Editing a nanobody against a flavodoxin-like protein from Bacillales

The target is a Bacillales protein with a flavodoxin-like fold, and the sequence here may be just one domain of it. The site spans two helices and their neighboring loops.

Target: MKVLTVVSHPRRESLTFAIAERFIQGLKDAGHEVEIADLYGEEFNPLLYEQDEPDWDNPNKTYSPRVHAEMERLKRNDGLAFIFPLWWYSLPAMVKGYIDRVWNYGFAYGGTRLPHKKVLWIPLVGETEESLKKRNFVTMISHYLNAGLAGYTGIPQSEVAFLYNTLAEDIENEEEVKKHYESLFHRAYELGNTYSHSLTKK

Starting nanobody: QVQLVESGGGLVQVGGSLRLSCVVSGSLFSIGSVGWYRQAPGKRREMVADILSAGTKYYAGSVKGRFTISRDNAKKTSYLQMNNVKPEDTGVYYCRLALASSYWGQGTQVTVSS

Co-folded model of the target and the binder:
């Protein structure tokens, strides 16, 4: 498949990009083609201005040139992946703004739907799995991404793969810290390598 | 403890070459990403080049095509090969190892003279 991998972090040397490296290698090793959207590096503006507001009377409204360029990038790919830090139990402003502006009326909804067969959400979570499960956050975030975003736009397969404890806070031994990060990298690789394995191809 | 030591700085003529090294102590080098930064007198520290833990490289526009970043995990060392240097390359060069947090070296001075 052709997979668009959207990566969002202000620093290219971040753990987010290190995870993306392994995920992308996994995709390539499974025979997928990969296109990378580095939202910060490409200076995407997350603010929605009036030019990009939907016109409910005009599903063919011309949006800003950058929005149309991103719509074309989405259309030329068969699957999606989003890799980002989980900030405030949600999508970071950059990723949310990308969705606000680009997943727009007449393209992603409003008599139309996104053409992608799958979206994979890979949030990097500073806290442990136990901590995030507290107050039901794993379920809440997964439902929002899968039902709220993927479901509403017609993507038939949506999965959230949390990468936990990216801060390694409860790990004091340096060798155990190394093994922890190596395990996160291995999981990222496997998510890429198995991208199409667990899903009904359409 | 993670400690970073830069070396290889010094005086170099315009158009010349210089190779900087950053040696990292401890076991975390292989999983971290390395950045090289520089700071000229009176200016902010700026990114020069990054090499991610799996080898992906990025360069600032001002050095692309002239500088090459590399890493050797066995030696726990990152290298910055500086070719065709210009006066604006003068400054203190720092390396950074990035994971969830960052570790910085003390810096090495590079002076480009005509």
């Amino acid at each position: 498949m052709k997979v668009l991998t959207v990566v969002s972090h202000p620093r290219r040397e971040s753990l987010t990009f290190a995870i993306a490296e392994r995920f992308i290698q996994g995709l390539k090793d499974a025979g997928h083609e990969v296109e990378i959207a580095d939202l910060y590096g490409e200076e995407f503006n997350p603010l929605l201005y009036e030019q990009d507001e939907p016109d409910w009377d005009n599903p063919n409204k011309t949006y800003s040139p950058r929005v149309h360029a991103e719509m074309e990038r989405l259309k030329r790919n068969d699957g999606l992946a989003f890799i980002f830090p989980l900030w405030w139990y949600s999508l970071p402003a950059m990723v949310k703004g990308y969705i606000d502006r680009v997943w727009n009326y007449g393209f992603a909804y409003g008599g139309t739907r996104l053409p992608h067969k799958k979206v994979l959400w890979i949030p990097l979570v500073g806290e442990t799995e136990e901590s995030l499960k507290k107050r039901n956050f794993v379920t809440m975030i997964s439902h929002y991404l899968n039902a709220g975003l993927a479901g509403y736009t017609g993507i038939p397969q949506s999965e959230v793969a949390f990468l936990y404890n990216t801060l390694a806070e409860d790990i004091e031994n340096e060798e155990e810290v190394k093994k922890h990060y190596e395990s996160l990298f291995h999981r990222a690789y496997e998510l890429g390598n198995t991208y199409s394995h667990s899903l009904t191809k359409k | 403890q993670v400690q970073l030591v830069e070396s290889g700085g010094g005086l170099v003529q315009v158009g010349g070459s210089l190779r900087l090294s950053c040696v990292v102590s401890g076991s975390l080098f292989s999983i971290g990403s390395v950045g090289w930064y520089r700071q000229a007198p009176g200016k902010r520290r700026e990114m020069v080049a990054d090499i991610l833990s799996a080898g992906t490289k990025y360069y600032a526009g001002s050095v692309k095509g002239r500088f090459t970043i590399s890493r050797d995990n066995a030696k726990k060392t990152s290298y910055l090969q500086m070719n065709n240097v210009k006066p604006e390359d003068t400054g203190v060069y720092y390396c950074r190892l990035a994971l969830a947090s960052s570790y910085w070296g003390q810096g090495t001075q590079v002076t480009v003279s005509s």

Numbering is sequential along each chain, with no antibody scheme applied. On the target, one helix supplies F17, E21 and R22, the other runs through E174, K178 and F185, and the loops contribute R11, R12, E13, T166 and L167. Every structure and binding outcome here is computed, not measured. Each candidate is made from the best design so far, the parent, and compared with it. All edits are to the binder.

The first candidate is I31->L in CDR1, where isoleucine rests against target K178, Y181, E182 and F185. With this edit, the predicted association seems to deteriorate. Leucine keeps only K178 and F185, and CDR2 loses some packing too, so isoleucine's branching probably fits this helix better.

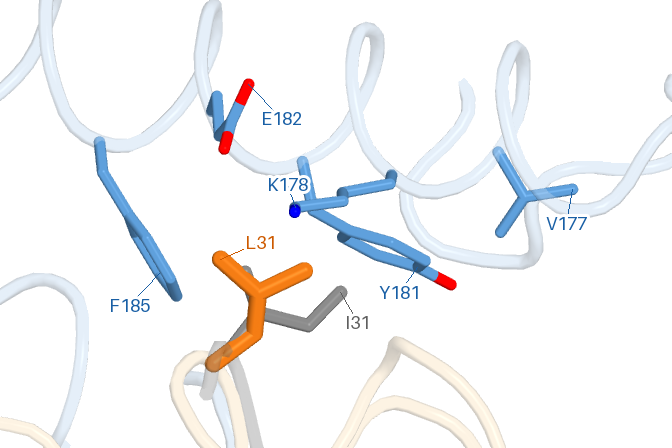
I31->L beside target K178, Y181, E182 and F185, with the old side chain gray, the new one orange and target residues blue. Each close-up shows one of several predicted models, with close polar atoms joined by dashes; the text counts only contacts that most of the models share.

Next is S27->Q + S53->I. S27 in CDR1 hydrogen bonds to target E174 through both backbone and side chain, and S53 in CDR2 bonds to target R22. The modelled binder may well bind far less avidly. Q27 keeps only the backbone bond, while I53 packs against R22 and F185 and bonds to E21 through its backbone. Losing either serine's side-chain bond could be the cost.

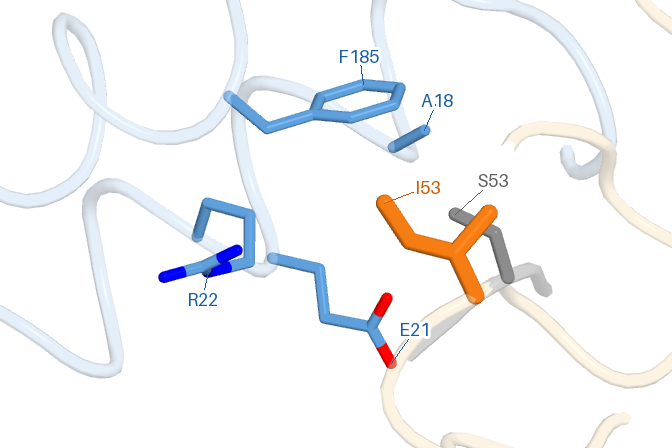
S53->I with target E21, R22 and F185.

R96->G changes a CDR3 arginine that forms a salt bridge with target E13 but also sits near target R11. The predicted takeaway: binding improves. Glycine makes no steady contact, and binder L52 comes off E13. Perhaps repulsion from R11, or the arginine's bulk, costs more than the salt bridge earns. This becomes the parent.

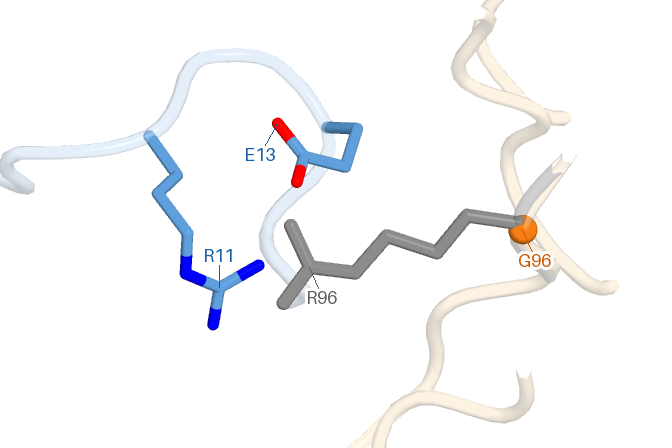
R96->G with target R11 and E13.

D50->H + S53->F alters two CDR2 residues: D50, which lies against target E13 despite their shared charge, and the serine bonded to target R22. With this pair, the computed association seems to deteriorate sharply. The model cannot place the binder reliably, so there are no contacts to interpret. Either ring might crowd the interface.

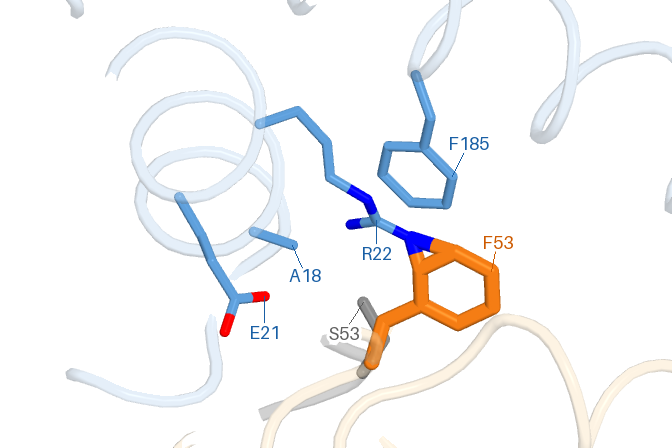
S53->F with target E21, R22 and F185.

D50->R alone reverses the charge next to target E13. The binder is predicted to bind far less avidly. Again no trustworthy pose emerges. Arginine could pair with glutamate in principle, but both replacements at 50 are larger than aspartate, so space may matter more than charge.

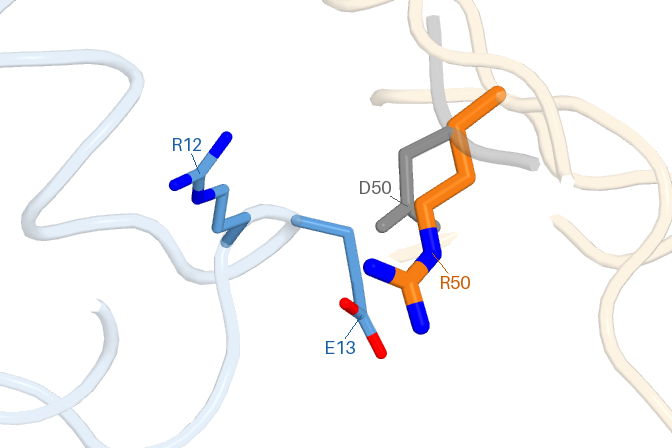
D50->R with target R12 and E13.

A54->R replaces a CDR2 alanine that touches target E21 and bonds to it through the backbone. Here's the computed takeaway: binding deteriorates. Arginine packs on E21 and R22 but brings its charge close to R22's, and binder residues 54, 55 and 56 all lose their backbone bonds to E21. Disturbing that cluster likely outweighs a new contact between binder A100 and target T166.

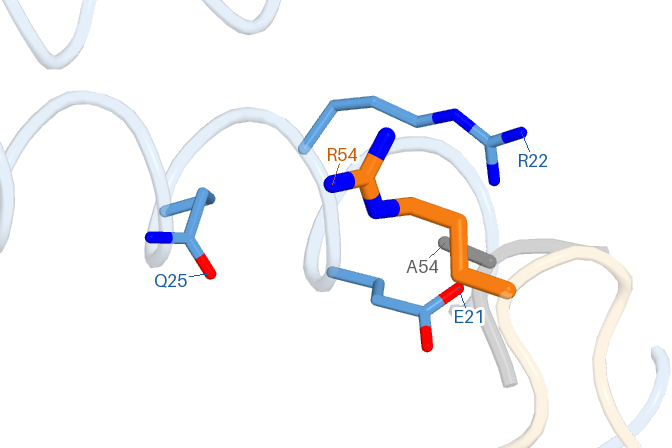
A54->R with target E21, R22 and Q25.

A98->S + S101->R is in CDR3, where A98 touches target E13 and S101 has no steady partner. With these edits, the modelled association seems to improve. S98 stays against E13 and adds a hydrogen bond to target R11, while binder L99 gains a backbone-to-backbone bond with target L15. R101 finds no steady partner either. The new bonds are a plausible explanation, though neither edit is tested alone. Both carry forward.

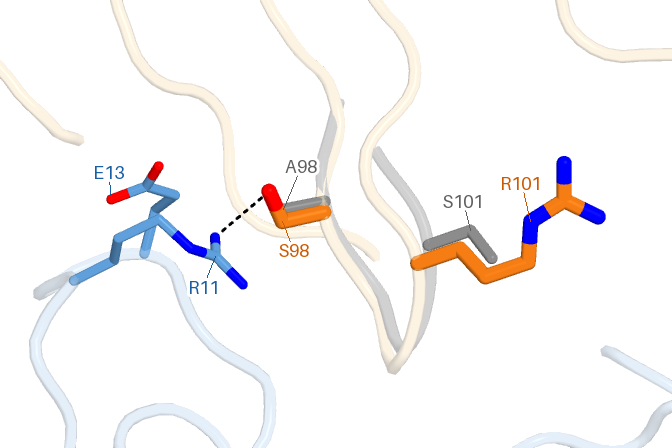
A98->S + S101->R with target R11 and E13.

In G26->M + A100->T, the CDR1 glycine only grazes target E174, and the CDR3 alanine sits against target T166 and L167. The prediction is that this binder may well bind much less avidly. M26 still just brushes E174. T100 trades L167 for L15 and hydrogen bonds to Y181, while binder S27 loses its backbone bond to E174. Either edit might be shifting its loop unfavorably.

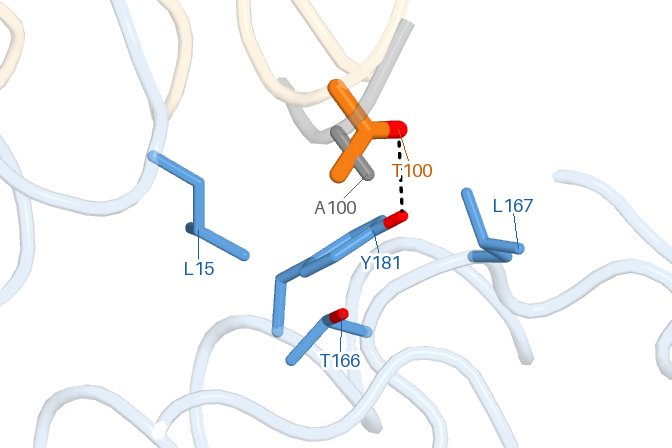
A100->T with target L15, T166, L167 and Y181.

S30->Y + A54->E changes a CDR1 serine in faint contact with target K178 and the alanine at target E21. The modelled takeaway: binding deteriorates badly. Tyrosine gains nothing, and E54 puts a negative charge against E21. Binder S27 loses its side-chain bond to E174, and L28 comes off E174 and K178. Repulsion and a displaced CDR1 could both contribute.

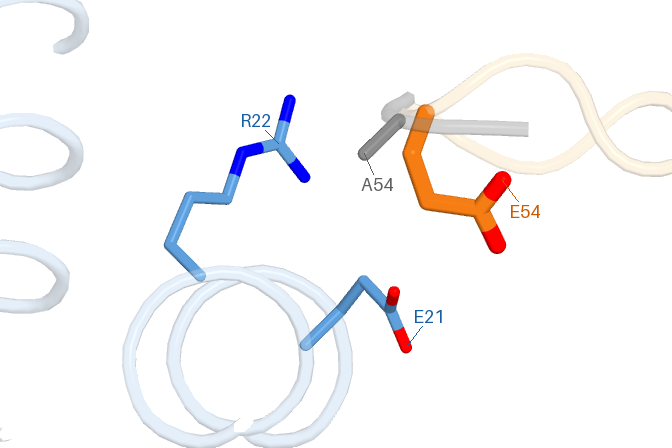
A54->E with target E21 and R22.

S98->E replaces the serine that bonds to target R11 and touches E13. With this edit, the predicted association seems to deteriorate greatly. Glutamate does form a salt bridge with R11, but it also lies against acidic E13, and the bonds from binder L99 to target L15 and binder S102 to R11 disappear. The longer, charged side chain probably unsettles CDR3.

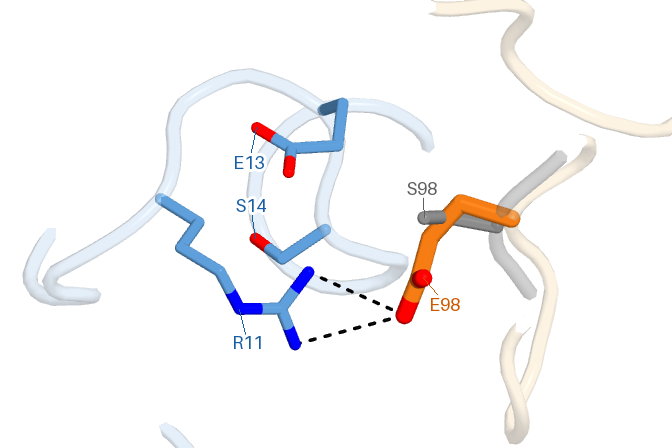
S98->E with target R11, E13 and S14.

S27->Y + S30->Y swaps the serine bonded to target E174 and the one skimming K178. The computed binder may well bind far less avidly. Y27 packs against E174 and V177 without hydrogen bonds, and Y30 has no steady contact. Binder L28 leaves E174, V177 and K178 for Y181. CDR1 appears to slip, and new contacts from binder A100 evidently don't compensate.

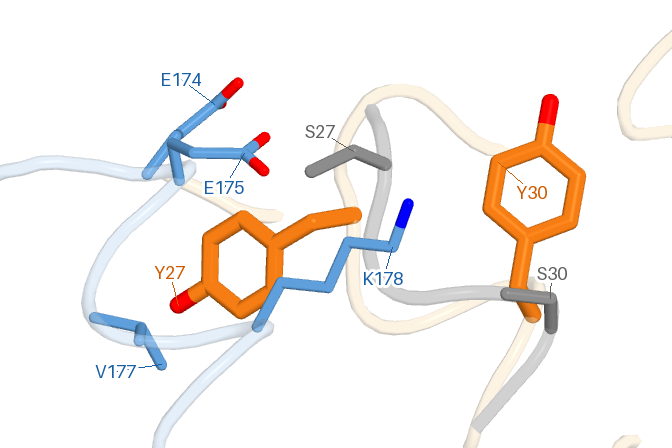
S27->Y + S30->Y with target E174, V177 and K178.

S53->A removes just the hydroxyl that bonds to target R22. The predicted takeaway: binding deteriorates. Alanine is left brushing E21, although binder S33 picks up a bond to the E13 backbone. This single edit suggests the R22 bond is worth keeping, which fits the isoleucine and phenylalanine candidates too.

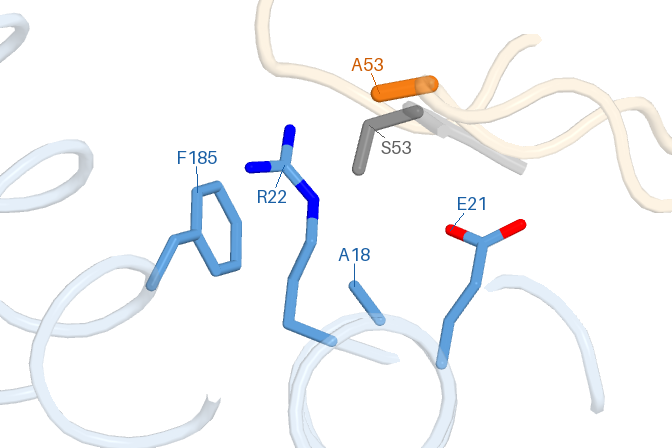
S53->A with target E21 and R22.

G26->H + I31->Y changes the glycine at the edge of target E174 and the isoleucine against K178, Y181 and E182. With both, the modelled association seems to deteriorate steeply. H26 bonds to the backbone of target I171, and Y31 covers V177, K178, Y181 and F185. However, binder S27 loses its backbone bond to E174, and L28 leaves E174 and V177. The added bulk may be prying CDR1 out of place.

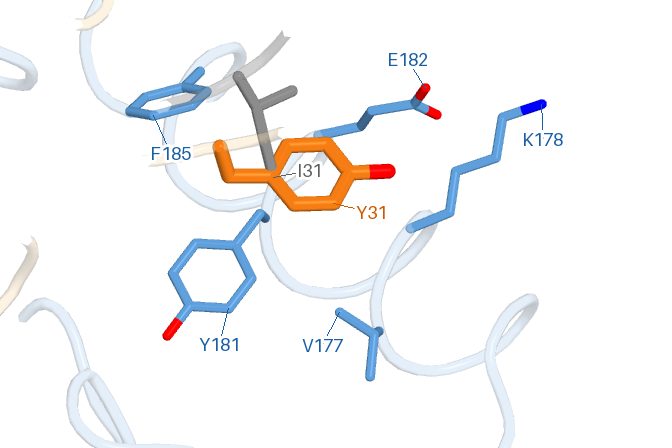
I31->Y with target V177, K178, Y181 and F185.

S30->D + A54->L revisits the serine near target K178 and the alanine on target E21. This binder may well bind more avidly, according to the prediction. D30 forms a salt bridge with K178, and binder S27 gains a backbone bond to that lysine, though binder S102 lets go of R11. L54 retains the backbone bond to E21 and packs on both E21 and R22. Unlike arginine or glutamate, leucine can lie along those side chains without repelling either. Either edit could account for the gain, and both enter the parent.

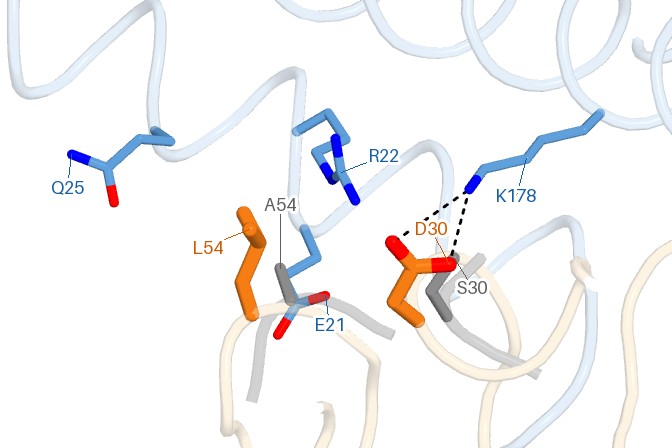
S30->D + A54->L with target E21, R22 and K178.

L52->V shortens a CDR2 leucine that sits against target F17 and E21. The computed takeaway: binding deteriorates markedly. Valine keeps E21 but trades F17 for R12. Across the interface, binder Q1 and S27 lose bonds to E174, and S27 loses its bond to K178. Leucine's reach to the aromatic ring may help set the angle of the whole binder.

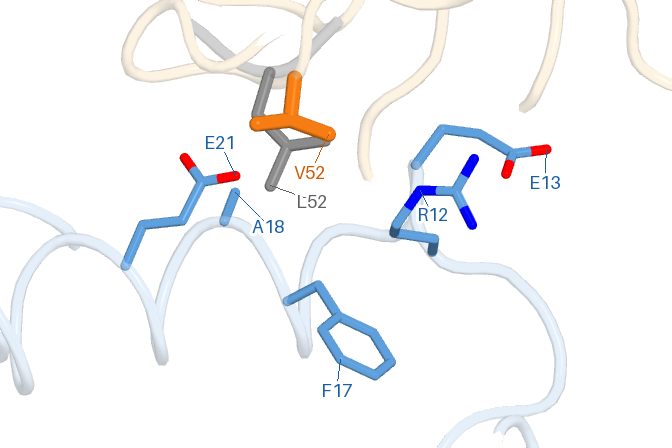
L52->V with target R12, F17 and E21.

Y58->F + S98->M edits a CDR2 tyrosine resting on target R12 and the CDR3 serine against target E13. With this pair, the predicted association seems to deteriorate. Both new residues keep the same partners, so the contacts don't explain the drop.

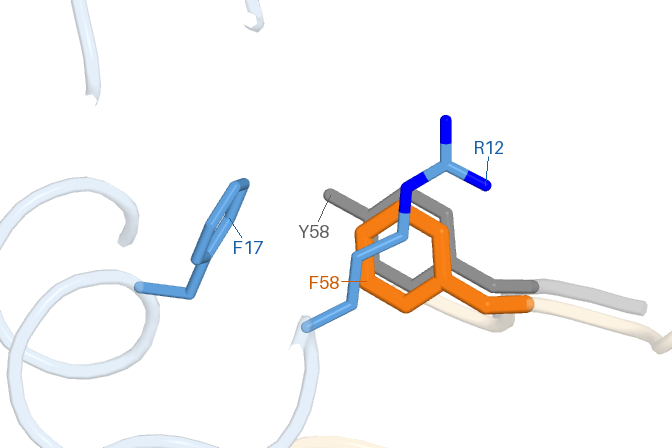
Y58->F with target R12 and F17.

The best design overall carries S30->D + A54->L + R96->G + A98->S + S101->R. It is predicted to bind far better than the start, with a confidently modelled interface.

Final nanobody: QVQLVESGGGLVQVGGSLRLSCVVSGSLFDIGSVGWYRQAPGKRREMVADILSLGTKYYAGSVKGRFTISRDNAKKTSYLQMNNVKPEDTGVYYCGLSLARSYWGQGTQVTVSS

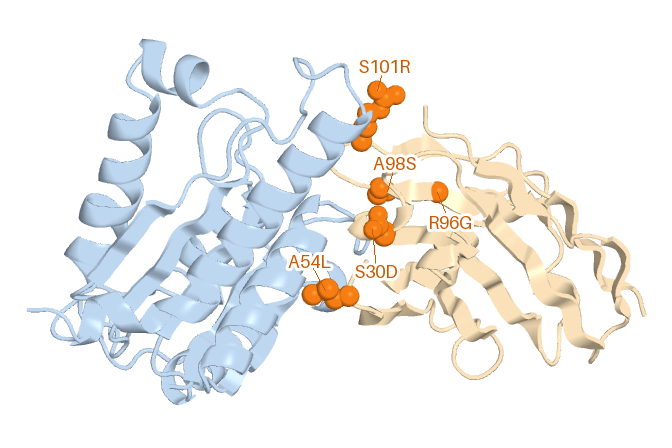
The final complex, with the target pale blue, the binder pale orange and the side chains that differ from the start as orange spheres.

So what does this target want? Along the target's E174 to K178 stretch, the predictions favor keeping CDR1 seated, with a small hydrogen-bonding serine at binder position 27, leucine at 28, isoleucine at 31 and probably an acid at 30 facing K178. Around target F17, E21 and R22, they favor leucine at 52, serine at 53, an uncharged residue such as leucine at 54, and intact backbone bonds from 54 through 56 to E21. Near target R11 and E13, they favor compact residues: aspartate at 50, glycine at 96 and serine at 98. In the final model, binder Y37 also bonds to E13, Y58 rests on R12, L99 covers Y181 and F185, and A100 meets L167.

The predictions argue against bulky additions to CDR1, larger residues at 50 or 98, and either charge at 54, though much of that evidence comes from paired edits. Where the target has opposite charges side by side, a salt bridge to one can come with repulsion from the other.